Our target is a ubiquitin-like domain-containing protein from Brassicaceae, possibly just one domain of it: MQIIVKNMENRNVSLIVRGSTTIENLKAMIEDSEGVPVQMQRLIFSGKQLQDGHTLSHYSIQSGSYIHLVIRLVGGF

Our starting binder is a nanobody, numbered sequentially along the chain: QVQLQESGGGLVQAGGSLRLSCAASGSIFSAVLLGWYRQAPGKQRELVAHSILGIYIYYADSVKGRFTISRDNAKNTVYLQMNSLKPEDTAVYYCNAVFEKGEFYQQSYWGQGTQVTVSS

The two are predicted to dock like this:
């Protein structure tokens, strides 16, 4: 399925993923595509921060879903 | 509010060099991300390089080893040194700065762009 990641510049990045794709793996794909280290990523869907250890299907993310990327400094940096 | 203004673009022959500057109207010391993007005619805007917190620097594969991002916090200026320029580097180059705006959100600012044209 195809999802849309909207980055900090409001540019849409299209990614091919599966419902079984983990949040960790999605962050790794974004690092490869957008040059943002995994530990600096905060992903937001429907007002919720996506947590590592869960899948896209856990959050009901479907084809055509929009996910927002925010750079996060708190805790890790 | 921060305003960004690019300069240093122009016409250059292949193999040449240019240094782009992006002057900020306020401090860039606290910027979360400072970056350069480019847009060629008929193409989407693409990431060229960015610096996150001065710790992590990323370059697109097409420019790695030829371009260098840097900053001068005292002058509130971001630079892009472009060496070994190719016709494929022809584009409008945009400066971008991202700042923290409270605990949970960020504010992005863009320059107006500067044209770089590389002749063969």

The site spans the target's strands (N10, I44, H68 through R72), loops (M8, E9, G35 through P37, L73) and helical residues E34 and M40. Every structure and binding effect here is computed, and none is measured. Each design edits the best one so far, which we call the parent.

We begin with L to N at position 53, in CDR2, and F to Y at position 104, in CDR3. The starting binder has no reliable placement on the target, so we cannot say what its residues touch. Given these edits, it will likely bind about the same. Its placement stays uncertain.

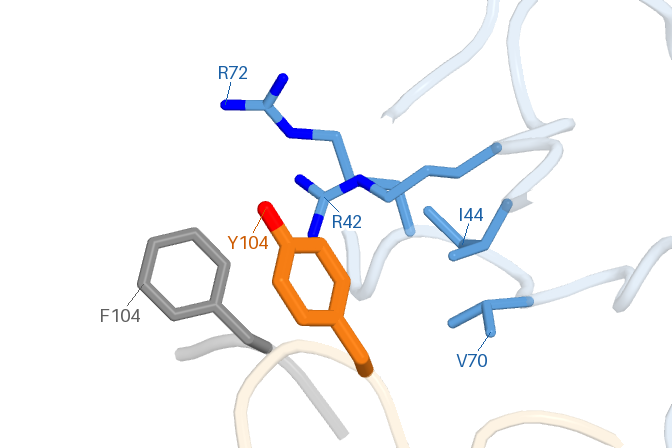
F to Y at position 104, with the old side chain gray, the new one orange, and target R42, I44, V70 and R72 blue. Each close-up shows one of several predicted models, with close polar atoms joined by dashes; the text counts only contacts that most of the models share.

Now take F to Y at position 104 alone. Predicted affinity stays about level. This time the tyrosine can be placed, against target I44, but the parent stands.

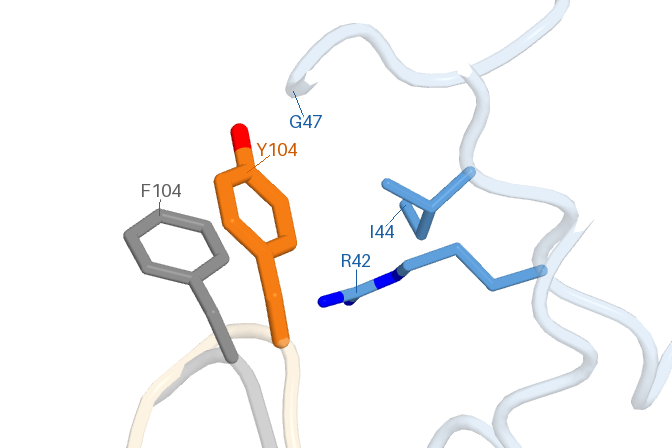
F to Y at position 104 near target R42, I44 and G47, with the old binder overlaid on the new pose.

Next is L to M at position 33, in CDR1. The computed verdict is no real change. Methionine rests on target M8 and I71, a hydrophobic match that brings no evident advantage.

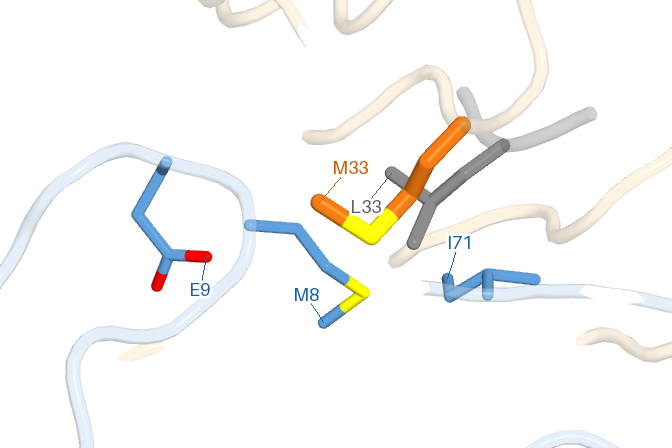
L to M at position 33, with target M8, E9 and I71.

Let's pair L to M at position 33 with H to N at position 50, in CDR2. According to the model, binding decreases. Since the methionine alone is neutral, suspicion falls on losing the histidine, though we have no trustworthy pose to explain it.

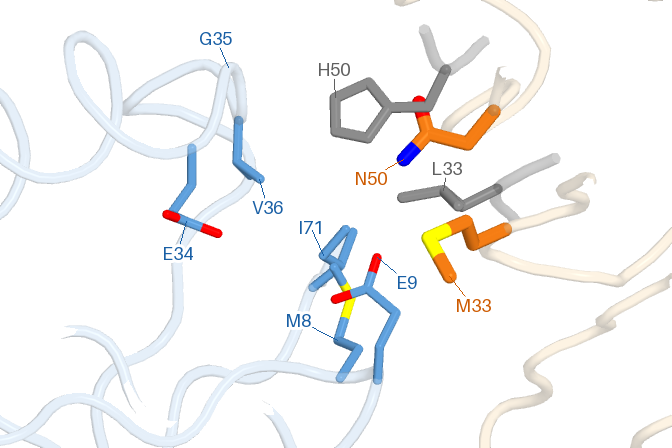
L to M at position 33 and H to N at position 50, with target M8, E9, G35 and I71.

Then come L to I at position 53 and S to T at position 108, in CDR3. Expected affinity is roughly maintained. Both edits are conservative, and the pose remains unresolved.

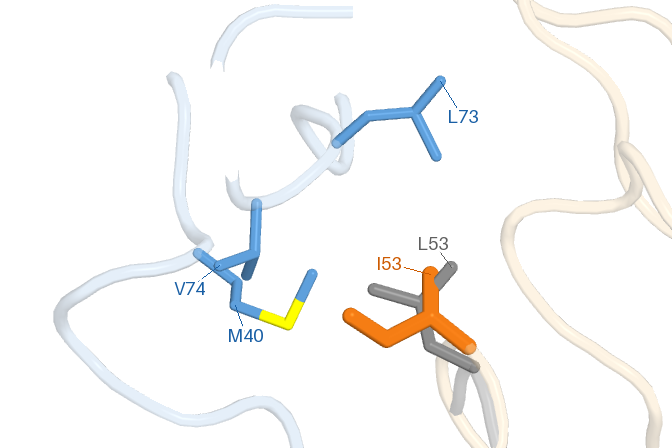
L to I at position 53, with target M40, L73 and V74.

What about L to I at position 53 by itself? Relative to the parent, it is predicted to bind much the same, again without a dependable placement.

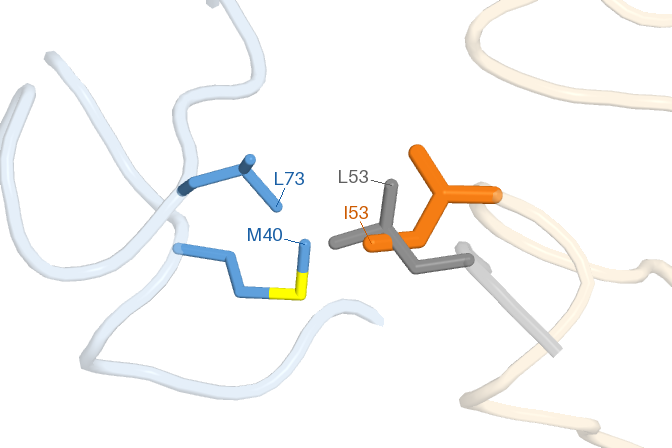
L to I at position 53, beside target M40 and L73.

Suppose we combine Y to H at position 56, in CDR2, with F to Y at position 104. The binder is then expected to bind no differently. These aromatic swaps leave the pose unsettled, and our parent is still the starting sequence.

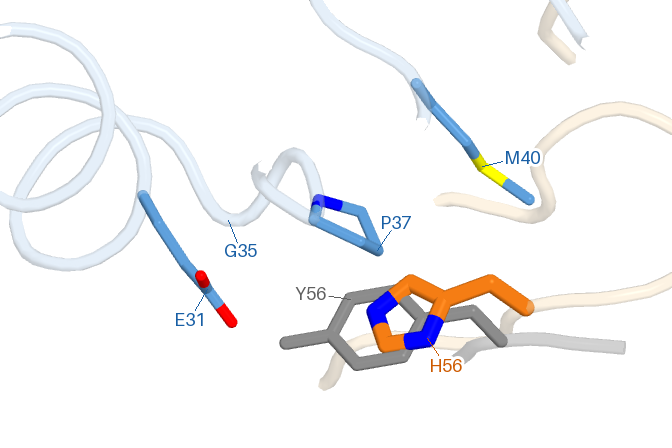
Y to H at position 56, with target E31, G35, P37 and M40.

Now consider L to K at position 33 with Q to Y at position 106, in CDR3. Predicted affinity goes up, and this becomes the parent. Binder K33 lies against target M8 and forms a salt bridge with E9. Binder Y106 covers target M8 and V70 and hydrogen-bonds to the backbone of I71. A charge pair and an aromatic anchor plausibly fix the orientation, but we cannot divide the credit.

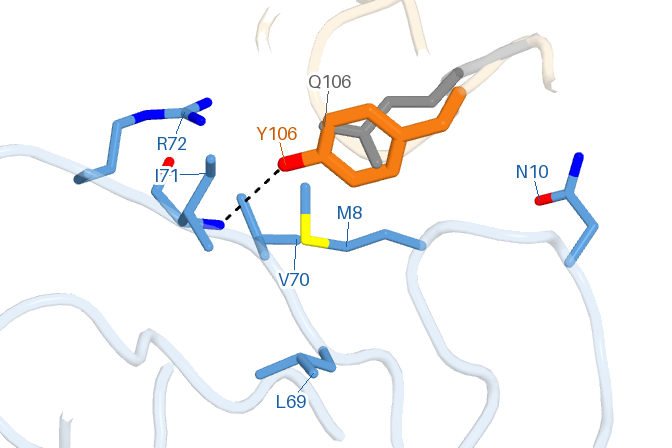
Q to Y at position 106 near target M8, N10, V70 and I71, with the old binder overlaid on the new pose.

We turn to F to S at position 29, a CDR1 residue with no consistent target contact. The prediction is essentially no change. Serine makes no lasting contact either, which probably explains it.

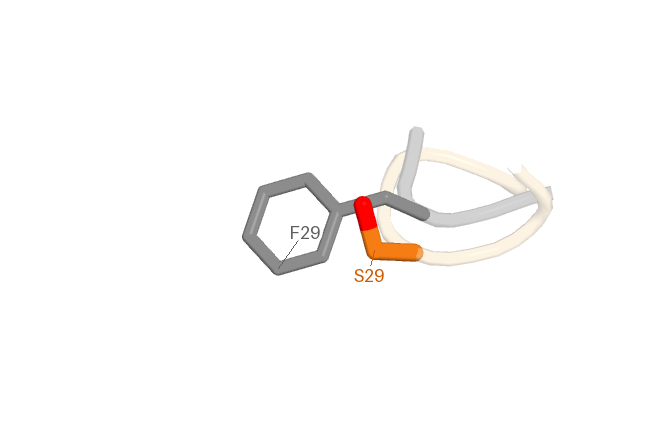
F to S at position 29, with no target residue near enough to draw.

Next is I to L at position 52, in CDR2, where isoleucine touches target V36 and M40. In the model, binding increases, so we keep the edit. Leucine meets target V36 and I71, while binder L53 picks up target M40 and R72. Binder K33, I55 and F104 lose touch with target M8, M40 and V70, respectively. Moving the side chain's branch point may let the loop fit this hydrophobic patch better.

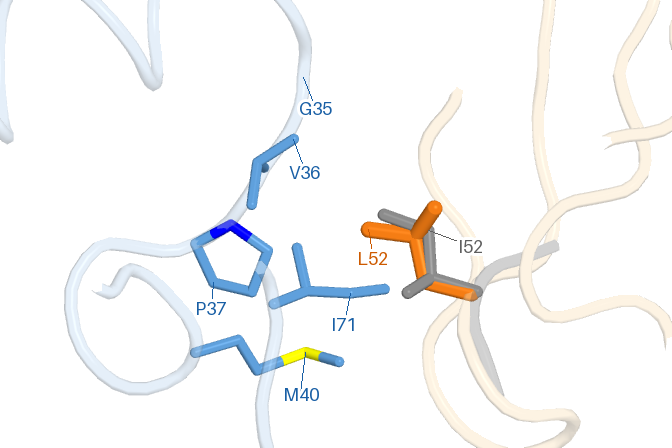
I to L at position 52, with target V36, M40 and I71.

Further along comes Y to R at position 58, where tyrosine lies on target G35. Expected affinity worsens. Arginine still reaches that glycine, but binder E103 and Y106 lose backbone hydrogen bonds to target R72 and N10. Perhaps the flat ring helps seat the whole binder.

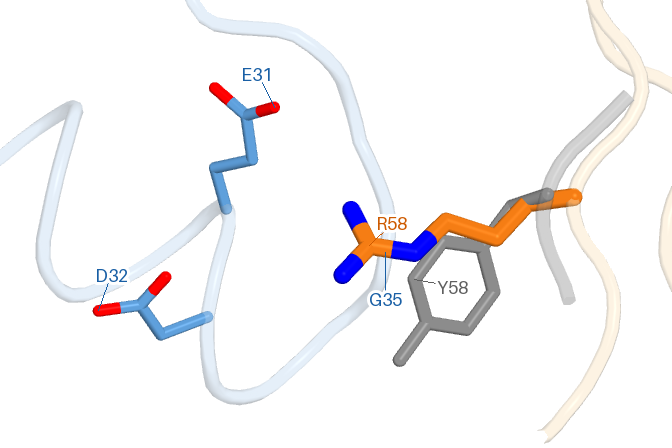
Y to R at position 58, with target E31, D32 and G35.

Now try H to R at position 50. The histidine touches target G35 and hydrogen-bonds to its backbone. Relative to the parent, this design is predicted to bind far worse, and it can no longer be placed reliably. Together with the asparagine result, that suggests this spot needs histidine's particular shape and bonding geometry.

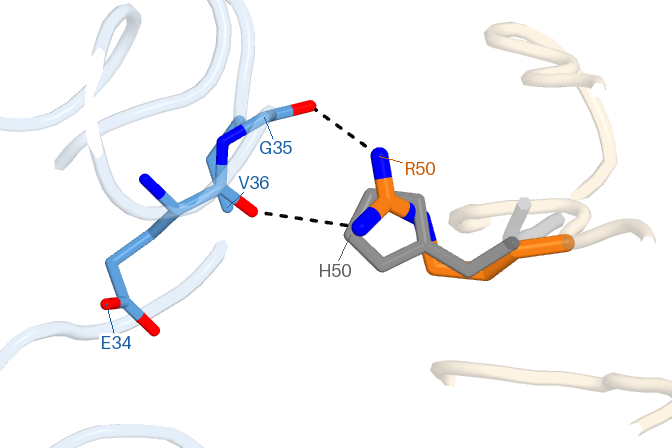
H to R at position 50, with target E34, G35 and V36.

In CDR3, we make K to A at position 101 and F to I at position 104. The lysine has no stable partner, and the phenylalanine touches target I44. Given both edits, the binder is expected to bind better, and both carry forward. Binder A101 remains out of contact, I104 spans target I44, H68 and V70, and binder Y105 gains target H68. The compact isoleucine may fit the sheet more snugly, although neither edit is tested alone.

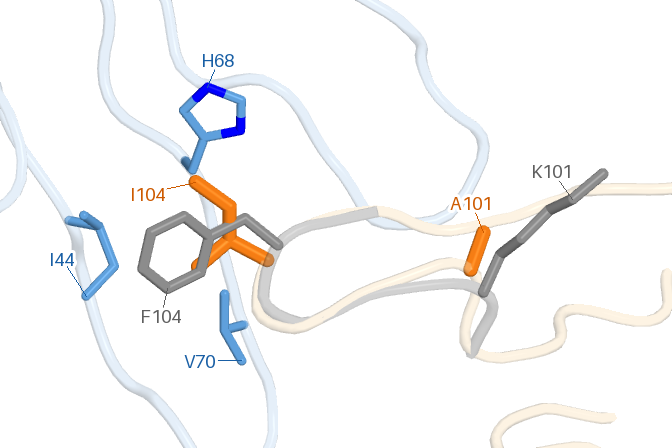
K to A at position 101 and F to I at position 104, with target I44, H68 and V70.

Next, V to A at position 32, in CDR1, accompanies Y to H at position 56. The valine grazes target I71, and the tyrosine rests on target P37 and M40. Predicted affinity stays about the same, so the parent stands. Alanine brushes target M8 and I71, and histidine keeps the tyrosine's partners, suggesting either ring can serve.

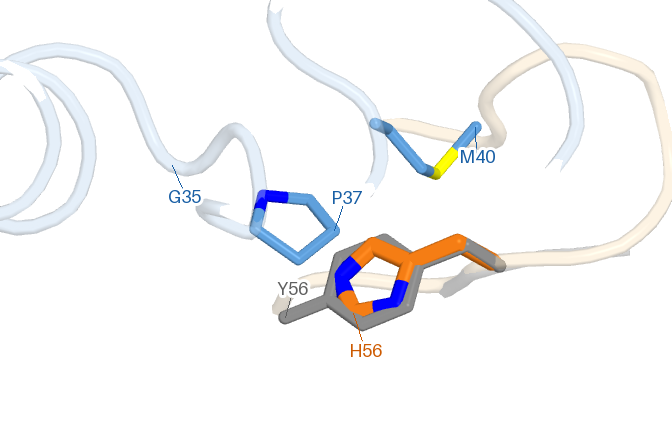
Y to H at position 56, with target G35, P37 and M40.

Now V to A at position 32 comes with S to D at position 108, where serine touches target E9. The computed verdict is a gain, giving us a new parent. Alanine again makes only glancing contact, while aspartate stays against target E9 and adds a hydrogen bond to N10. Binder K33 now also packs against target E9, binder N96 hydrogen-bonds to it, and binder L52 reaches target M40. The richer polar network may be the reason, but the aspartate is never tested alone.

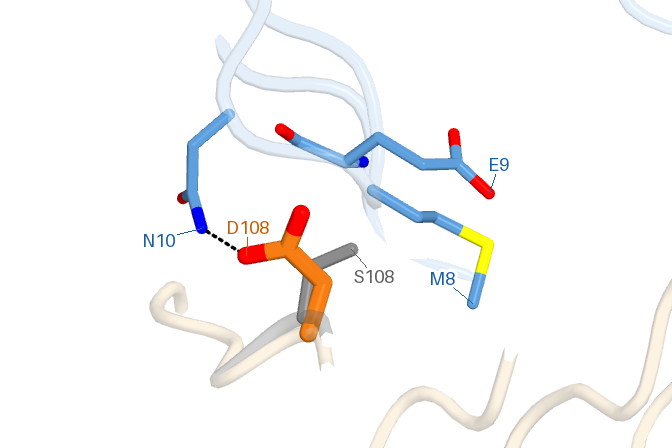
S to D at position 108, with target M8, E9 and N10.

Take N to D at position 96, in CDR3, with D to S at position 108. The old residues hydrogen-bond to target E9 and N10, respectively. According to the model, binding is about unaffected, and we keep the parent. Yet both bonds vanish, and binder D96 puts negative charge beside target E9, which the serine still touches. The contacts don't explain this tolerance.

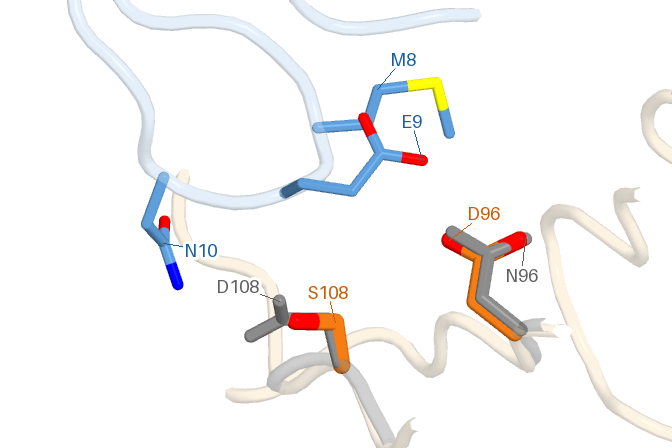
N to D at position 96 and D to S at position 108, with target M8, E9 and N10.

Our best design therefore carries A32, K33, L52, A101, I104, Y106 and D108. It has a confidently modelled interface and is predicted to bind far better than the start: QVQLQESGGGLVQAGGSLRLSCAASGSIFSAAKLGWYRQAPGKQRELVAHSLLGIYIYYADSVKGRFTISRDNAKNTVYLQMNSLKPEDTAVYYCNAVFEAGEIYYQDYWGQGTQVTVSS

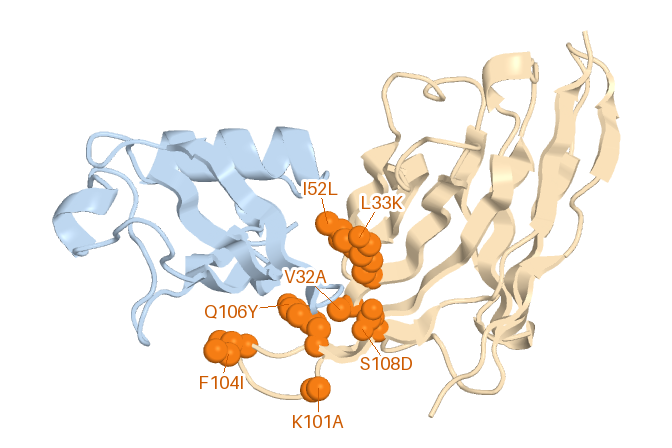
The final complex, with the target pale blue, the binder pale orange, and side chains that differ from the start as orange spheres.

So what does this target want? The predictions favor aliphatic side chains on its hydrophobic patches: binder L52 and L53 around target M40 and I71, and binder I104 across target I44, H68 and V70. They favor tyrosine at binder position 106, combining packing with hydrogen bonds, and lysine at 33 facing target E9, supported by binder Y37 and N96. Binder D108 offers a bond to target N10, though it may be dispensable. Over target G35, they favor keeping the rings of binder H50 and Y58, avoiding arginine at either position, especially 50, and probably asparagine at 50 too.